# Mutating a minibinder against ErpA

The target was ErpA, an iron-sulfur cluster insertion protein from Acetoanaerobium. Its site combined a helical patch, exposed strands and neighboring loops.

Target sequence: MSITVDKKASDELKSILSEKNINTDTLRIFLSGMGSSGPMFNLAQDEAKDSDLKVEFEGLNFVVDKTLVSQYDGFEVLYVEQGDMGGVYVQALNVGESSGCSSCSGCS

Starting binder, 85 residues: SKVFMLVIVKLGPKYVIFPNVYDVDEDEEMSYKDEDVEIRAWVEDRKIRVYIRVGDKEYEVDDAKDGEVELDEDITVYIRGRILN

The two are predicted to dock like this:
Amino acid sequence: MSITVDKKASDELKSILSEKNINTDTLRIFLSGMGSSGPMFNLAQDEAKDSDLKVEFEGLNFVVDKTLVSQYDGFEVLYVEQGDMGGVYVQALNVGESSGCSSCSGCS
Amino acid sequence: SKVFMLVIVKLGPKYVIFPNVYDVDEDEEMSYKDEDVEIRAWVEDRKIRVYIRVGDKEYEVDDAKDGEVELDEDITVYIRGRILN
């Protein structure tokens, strides 16, 4: 279980932090809503806590509550482009409880 | 439709960053909430809208445009975004 960070996403985040003079090297992944396509995750400036999983990538620290990691099996911080637009995209590895099929135990 | 929406809310020394790109229908919203702060960002009528509550004060950006908006002495919102078809 971990956080996977794309290099281009990390570079964009560093660019944003530098442009806005944000003095942090630690970003929290948090559940920012529940859309029609499933849960949505975003980033916030925060400090690491004992309850967090922490992953360092190229000078940035990404933190997330361990309970959230357990629920979603990890996260990806990606960079997405379409045309001349691009941005950072955070998604979970396993959305929802797709492994909850109890009837699969029908094997004797 | 894709939405490219970077929202940075500065609250004194604290920053909340929505650097996200997502596929949306028009009723999806992103939010951040703690004891003193609630931030919501969404798309409505093909416009990017932002709501911010700090304590008892509320702020709204009805049609967020690229750039910075100073809402109060210690509250600044930077928005960069585009809704694609």
């Amino acid at each position: 279980m971990s956080i996977t960070v794309d290099k281009k996403a990390s570079d964009e985040l560093k660019s944003i932090l530098s442009e806005k003079n944000i003095n942090t090297d630690t970003l929290r992944i948090f559940l920012s809503g529940m859309g029609s396509s499933g849960p949505m995750f975003n980033l916030a400036q925060d400090e690491a806590k004992d309850s967090d999983l922490k992953v360092e990538f190229e000078g940035l620290n990404f933190v997330v509550d361990k309970t959230l990691v357990s629920q979603y099996d990890g996260f990806e911080v990606l960079y997405v482009e379409q045309g001349d637009m691009g941005g950072v995209y955070v998604q979970a590895l396993n959305v929802g409880e797709s492994s909850g099929c109890s009837s699969c135990s029908g094997c004797s | 439709s894709k939405v490219f929406m970077l929202v940075i809310v500065k609250l004194g020394p604290k920053y909340v960053i929505f650097p996200n790109v997502y596929d949306v229908d028009e009723d999806e919203e992103m939010s951040y909430k703690d004891e003193d702060v609630e931030i919501r960002a969404w798309v409505e009528d093909r416009k990017i809208r932002v709501y911010i509550r700090v304590g008892d004060k509320e702020y709204e950006v009805d049609d967020a445009k690229d750039g910075e908006v100073e809402l109060d002495e210690d509250i600044t919102v930077y928005i960069r975004g585009r809704i694609l078809n």

All structures and binding effects described here were computed, and none was measured. A script chose the mutations, which are all in the binder. Each candidate was built on and compared with the reference, the best design up to that point.

## 1. I17R, N20Y, E28S

With I17R, N20Y and E28S, predicted affinity decreased sharply. The complex could not be placed reliably. In the reference, binder strand 2 had held I17 near target L17, L27 and L43, and N20 hydrogen-bonded to the target F41 backbone. Binder loop residue E28 had bonded to target S36. A charge near those leucines may have been costly, but any of the mutations could have been responsible.

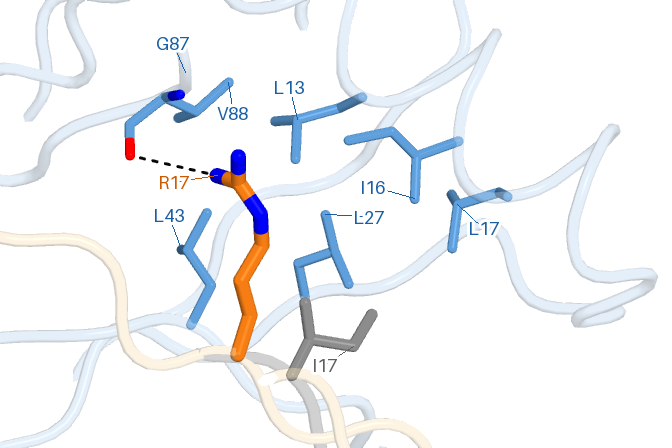
I17R near target L17, L27 and L43, with the old side chain gray, the new one orange and target residues blue. Here and below, any dashes link polar atoms that lie close in one sampled model; only those that persist from model to model count as bonds in the text.

## 2. Y15I, I17Q

Y15I with I17Q left predicted affinity essentially unchanged, and the reference stayed. Binder I15 kept the tyrosine's contact with target I22, reached K20 and formed a backbone hydrogen bond with Q45. Binder Q17 formed another with target L43. Losses elsewhere, at target L13, I16 and Q82, may have offset these gains.

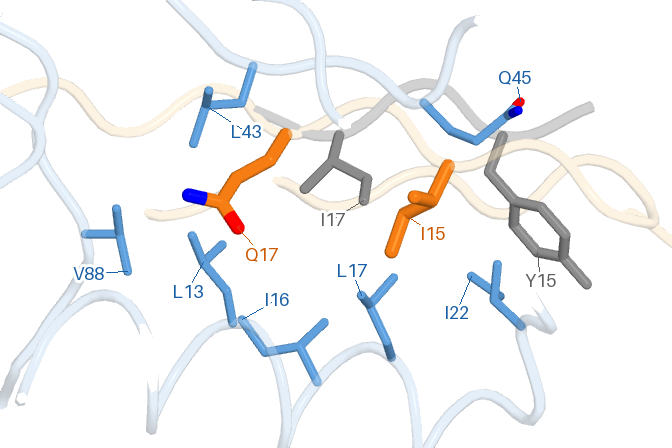
Y15I and I17Q with target I22, L43 and Q45.

## 3. P19I, S31V

P19I and S31V were predicted to strengthen binding, and both entered the reference. Binder P19 had rested against target L13 and L43, whereas I19 only grazed N42. On strand 3, binder V31 kept the backbone pairing with target S32 but lost serine's additional hydrogen bond. These thinner contacts did not explain the gain. Isoleucine and valine both suit β-strands, so a more regular binder sheet was one possibility.

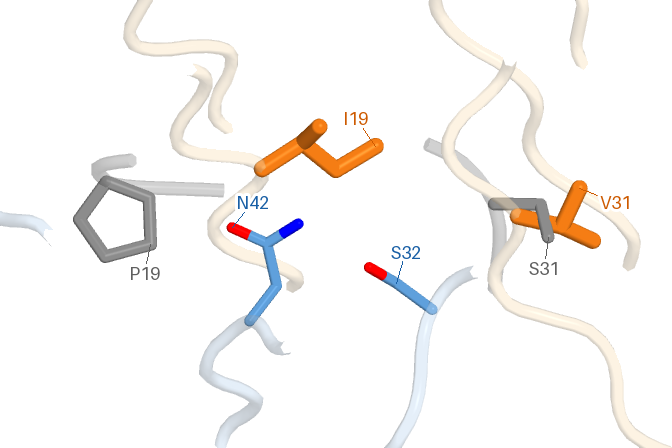
P19I and S31V with target S32 and N42, the old binder overlaid on the new pose.

## 4. Y15R, L84N

The calculation favored Y15R with L84N, and both were carried forward. Binder position 15 only brushed target Q45 before and after, and N84, on strand 8, gave up leucine's contact with target Q82. Any benefit was probably indirect. Binder K10 now lay against target I22 and hydrogen-bonded to the K20 backbone, while binder P13 formed a backbone bond with target N23.

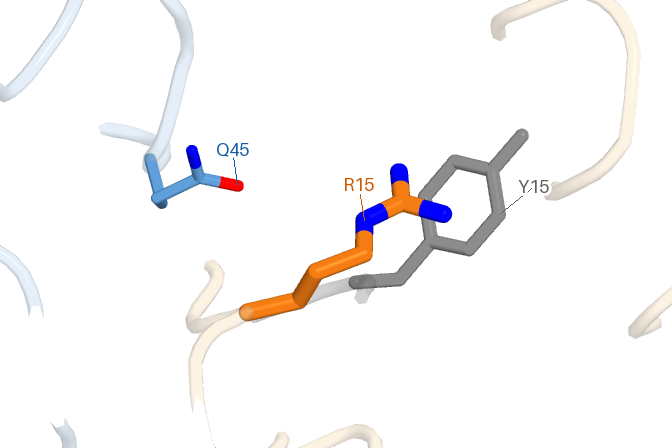
Y15R beside target Q45.

## 5. V16Y, F18A

Predicted affinity was much lower with V16Y and F18A, so both were dropped. Binder Y16 still met target I22 and Q45, as valine had. In the reference, binder F18 had nestled among target L13, I16, L27 and L43, but alanine reached only L43. Emptying this hydrophobic pocket was the likeliest cause, although the bulk of Y16 could have contributed.

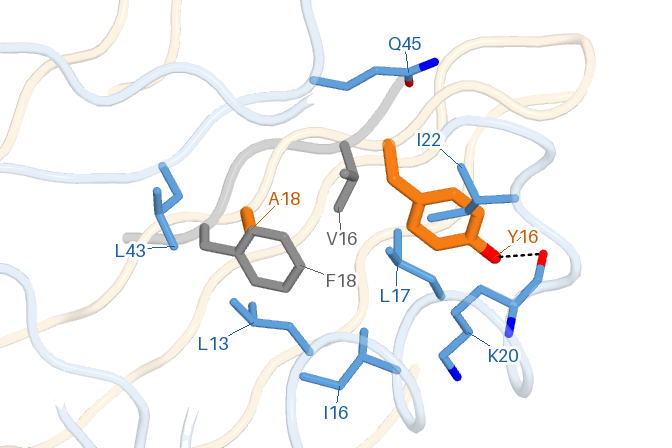
V16Y and F18A with target L13, I16, I22 and L43.

## 6. D66V, R82F

D66V and R82F were predicted to be harmless but brought no clear gain, and neither was kept. Binder loop position 66 lost a marginal contact with target M85. On strand 8, binder F82 gave up arginine's salt bridge to target D84, stayed against M85 and added Q82. Nonpolar contact apparently could stand in for that charge pair.

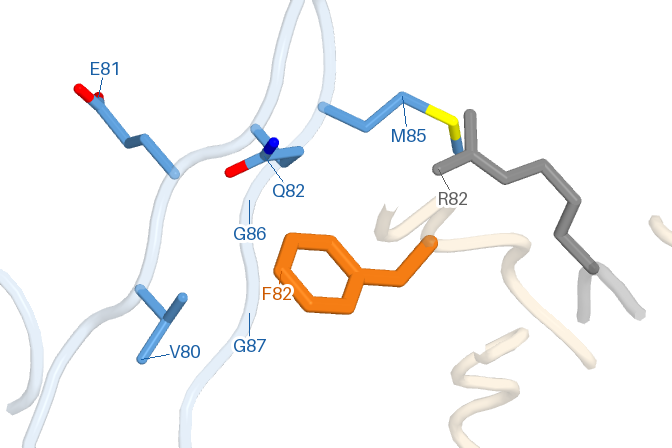
R82F near target Q82 and M85, the old binder overlaid on the new pose.

## 7. K10P, V31F

The calculation strongly disfavored K10P with V31F, and the reference stood. On strand 1, binder P10 still touched target I22 but lost lysine's hydrogen bond to the K20 backbone. Binder F31 kept its pairing with target S32 and added contact with S32 and G33. The lost bond, or proline's disruption of a strand, plausibly outweighed that extra surface.

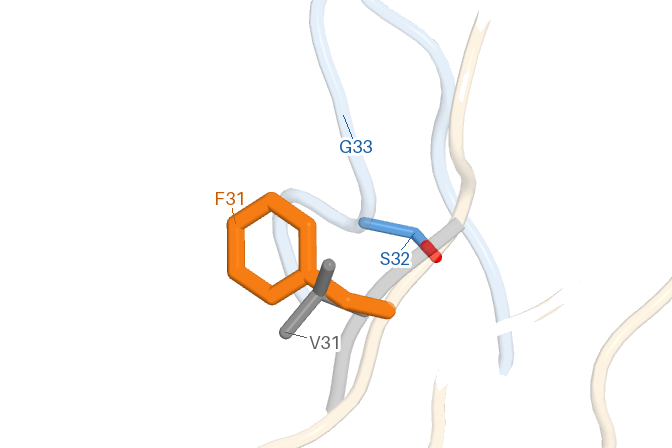
V31F beside target S32 and G33.

## 8. F4L, L6M

F4L and L6M made little difference to predicted affinity and were set aside. Binder F4 had skimmed target Q82 and G87, and L4 similarly skimmed M85. Binder M6 reached target V88, where leucine had lacked a consistent partner. This part of strand 1 seemed tolerant of other hydrophobic side chains.

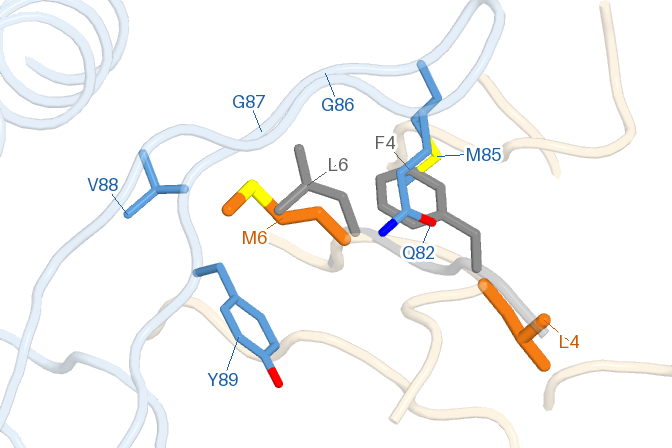
F4L and L6M near target Q82, M85, G87 and V88.

## 9. V16L, D25Y, R82Y

V16L, D25Y and R82Y were predicted to weaken binding, and none was retained. Binder L16 preserved valine's contacts with target I22 and Q45, and Y25 leaned more fully on target S36 than aspartate had. Binder Y82 lost the salt bridge to target D84 and most of the M85 contact. Since F82 had been tolerated without that bridge, poorer contact with M85 was the better suspect. Binder F18 also withdrew from target L27.

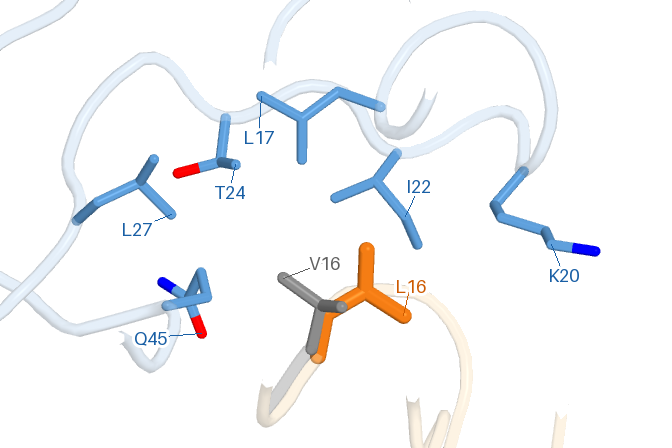
V16L with target L17, I22 and Q45.

## 10. I17V, D34Y, R82L

Predicted affinity increased with I17V, D34Y and R82L, giving a new reference in which the binder sat somewhat differently. Binder V17 added target F30 to its existing contact with A44. On strand 3, binder D34 had lacked a lasting partner, whereas Y34 covered target F30 and A44 and hydrogen-bonded to D46. Binder L82 kept target M85 without the salt bridge.

Binder I19 also reached target F30, so a hydrophobic cluster had formed there. Tyrosine seemed well suited to its edge, offering a ring for the nonpolar surface and a hydroxyl for the nearby acid, though its contribution was not isolated.

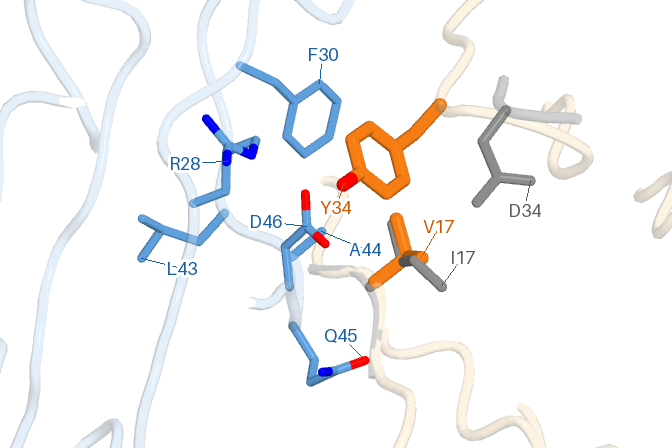
I17V and D34Y with target F30, A44 and D46.

## 11. V17M, K33E

V17M with K33E was predicted to be very harmful and was discarded. Binder M17 kept target A44 but lost F30, suggesting that the longer chain fitted the new cluster poorly. Binder E33 retained lysine's backbone pairing with target S32, although the charge reversal could still have mattered. Binder strand 1 also lost contacts with target K20, Q82 and M85.

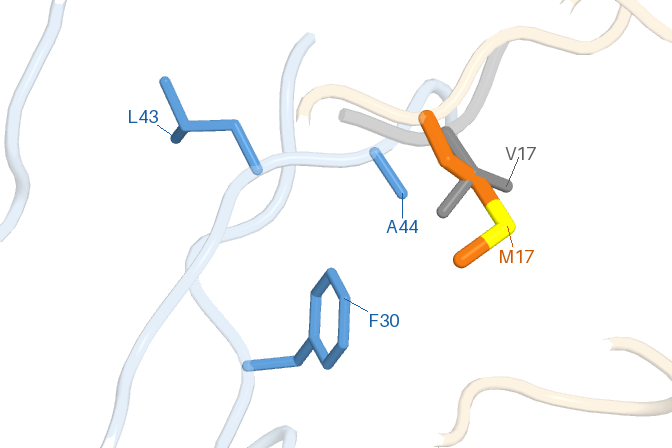
V17M with target F30, L43 and A44.

## 12. M5L, K10Q, Y22F

With M5L, K10Q and Y22F, predicted affinity was far lower, and the reference was kept. Binder position 5 remained at the fringe of target M85. Binder Q10 lost lysine's bond to the target K20 backbone and its contact with I22. On strand 2, binder F22 touched target Y89 but no longer V80. As in candidate 7, replacing K10 accompanied a large loss, pointing to that lysine without proving its role.

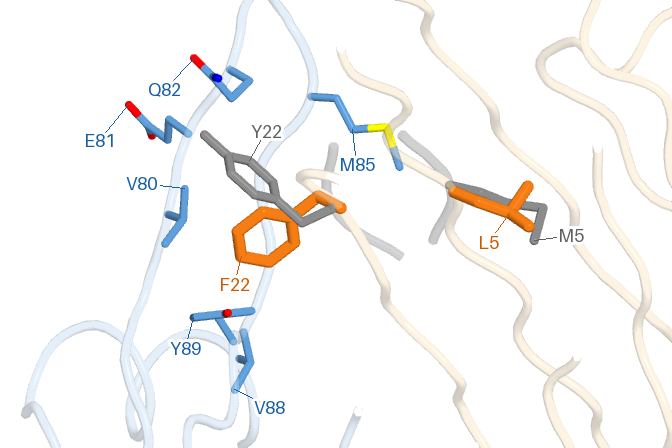
Y22F and M5L near target V80, M85 and Y89.

## 13. V16I, Y22F

V16I paired with Y22F was predicted to be helpful, and this candidate became the reference. Binder I16 kept valine's contacts with target I22 and Q45, and its extra carbon extended its reach to L17. Binder F22 touched target G87 and V88 as well as tyrosine's partners, V80 and Y89. Both seemed to fit hydrophobic surfaces more closely. Y22F had also appeared in candidate 12, so its companions there probably caused that loss or altered how the ring sat.

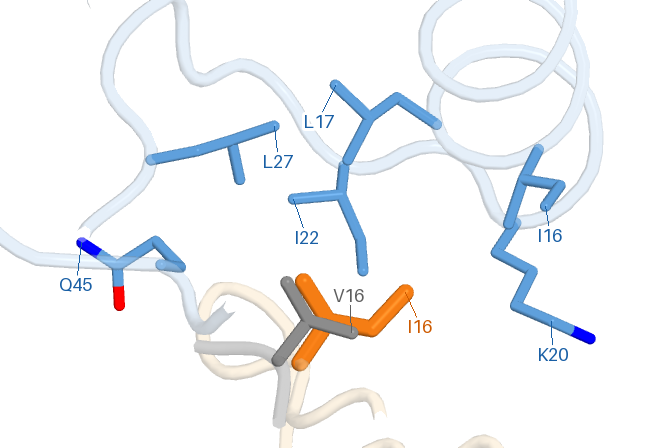
V16I with target L17, I22 and Q45.

## 14. K14L, E68G

K14L and E68G, both in binder loops, lowered predicted affinity greatly and were not adopted. Position 14 only grazed target I22 and Q45 with either side chain. G68 removed glutamate's salt bridge to target K20, the clearest candidate for the cause. Glycine might also have loosened the loop.

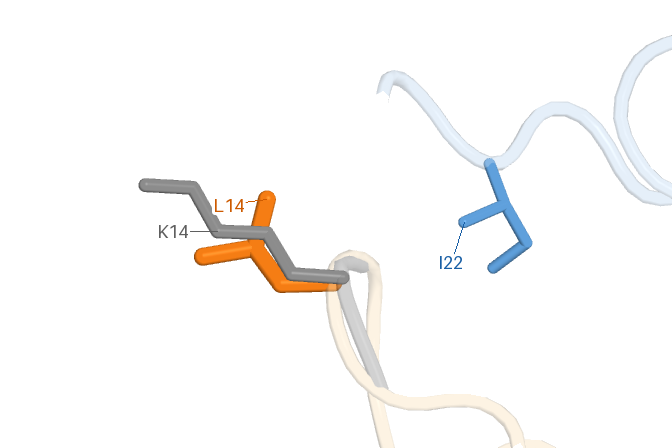
K14L beside target I22.

## 15. F22L, Y34A

F22L with Y34A was predicted to weaken binding substantially, so the reference remained. Binder L22 kept target Y89 but lost V80, G87 and V88. Binder A34 lost tyrosine's contacts with target F30, A44 and D46. The binder moved, and its I19 also left target F30. Both rings probably helped seat it, but their effects could not be separated.

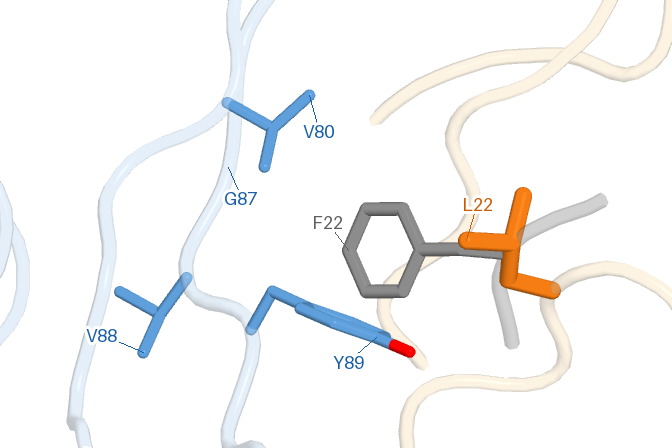
F22L with target V80, G87, V88 and Y89.

## 16. F22Y, Y78W

F22Y and Y78W were heavily disfavored by the calculation, and neither was carried forward. Binder Y22 retained only target Y89 of phenylalanine's partners. On strand 8, binder W78 pressed against target K20, which tyrosine had hardly reached, and the salt bridge from binder E68 to K20 disappeared. Earlier references had accommodated Y22, so tryptophan's disturbance of that bridge may have mattered as much as the restored hydroxyl.

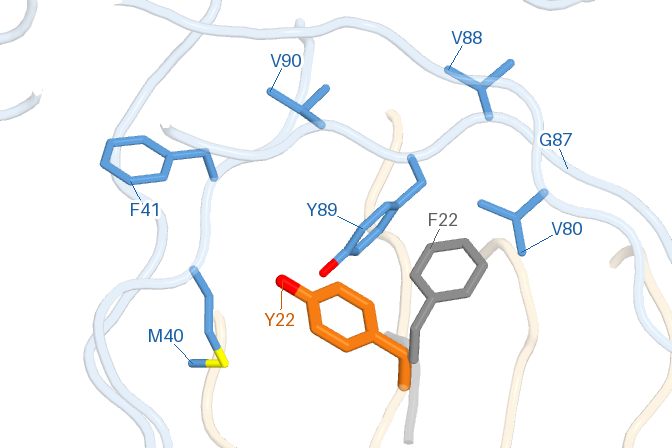
F22Y with target V80, G87, V88 and Y89.

## 17. I16L, F18Y

Predicted affinity was about the same with I16L and F18Y, leaving the reference in place. Binder L16 exchanged target L17 for K20 while keeping I22 and Q45. Binder Y18 lost target L13, kept I16 and L43, and reached V88, hydrogen-bonding to its backbone. The pocket seemed to accept a hydroxyl that found a partner.

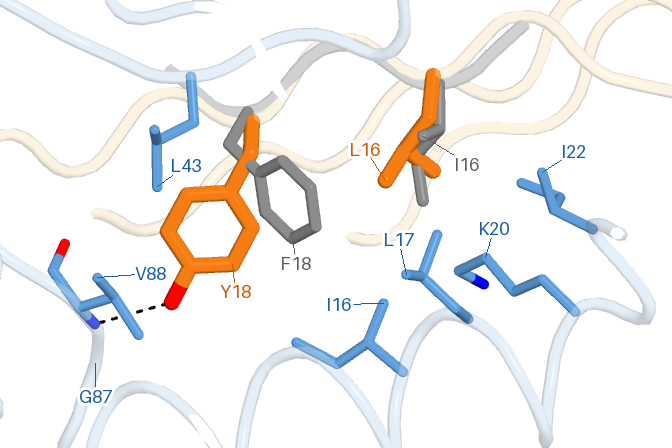
F18Y and I16L with target I16, K20, I22, L43 and V88.

## The best design and what the target favored

Candidate 13 was the best overall, with a confidently modelled interface and much higher predicted affinity than the start. It carried Y15R, V16I, I17V, P19I, Y22F, S31V, D34Y, R82L and L84N.

Final binder: SKVFMLVIVKLGPKRIVFINVFDVDEDEEMVYKYEDVEIRAWVEDRKIRVYIRVGDKEYEVDDAKDGEVELDEDITVYIRGLINN

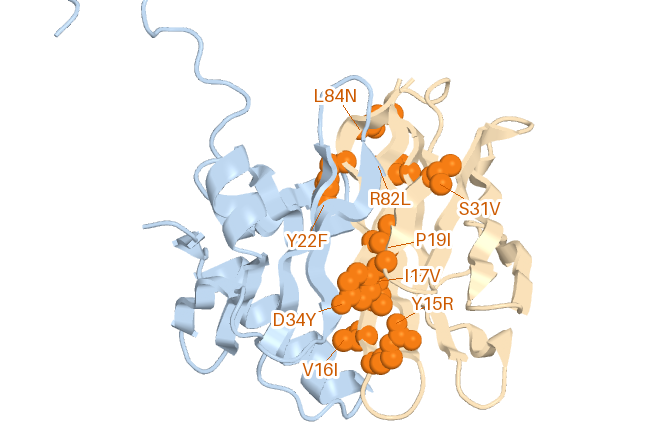
The final complex, with the target pale blue, the binder pale orange and side chains that differ from the start as orange spheres.

Because mutations came in groups, the preferences at single positions remained inferences. The predictions favored a binder strand paired through its backbone with target L43 and Q45 and lined with hydrophobic side chains. These were a medium aliphatic residue at binder 16 against target L17 and I22, an aromatic ring at 18 among L13, I16 and L43, and phenylalanine at 22 over V80, G87, V88 and Y89. Target F30 was best covered by β-branched residues at binder 17 and 19, plus tyrosine at 34, which also reached target D46.

Around this core, the predictions favored lysine at binder 10 and glutamate at 68, engaging the backbone and the charge of target K20, respectively. Binder N20 and E28 supplied further hydrogen bonds, to target V88 and S36, while position 82 could be nonpolar beside target M85. The changes to avoid, on this computed evidence, were shrinking the rings at binder 18, 22 and 34, putting arginine or methionine at 17, and removing or crowding the partners of target K20.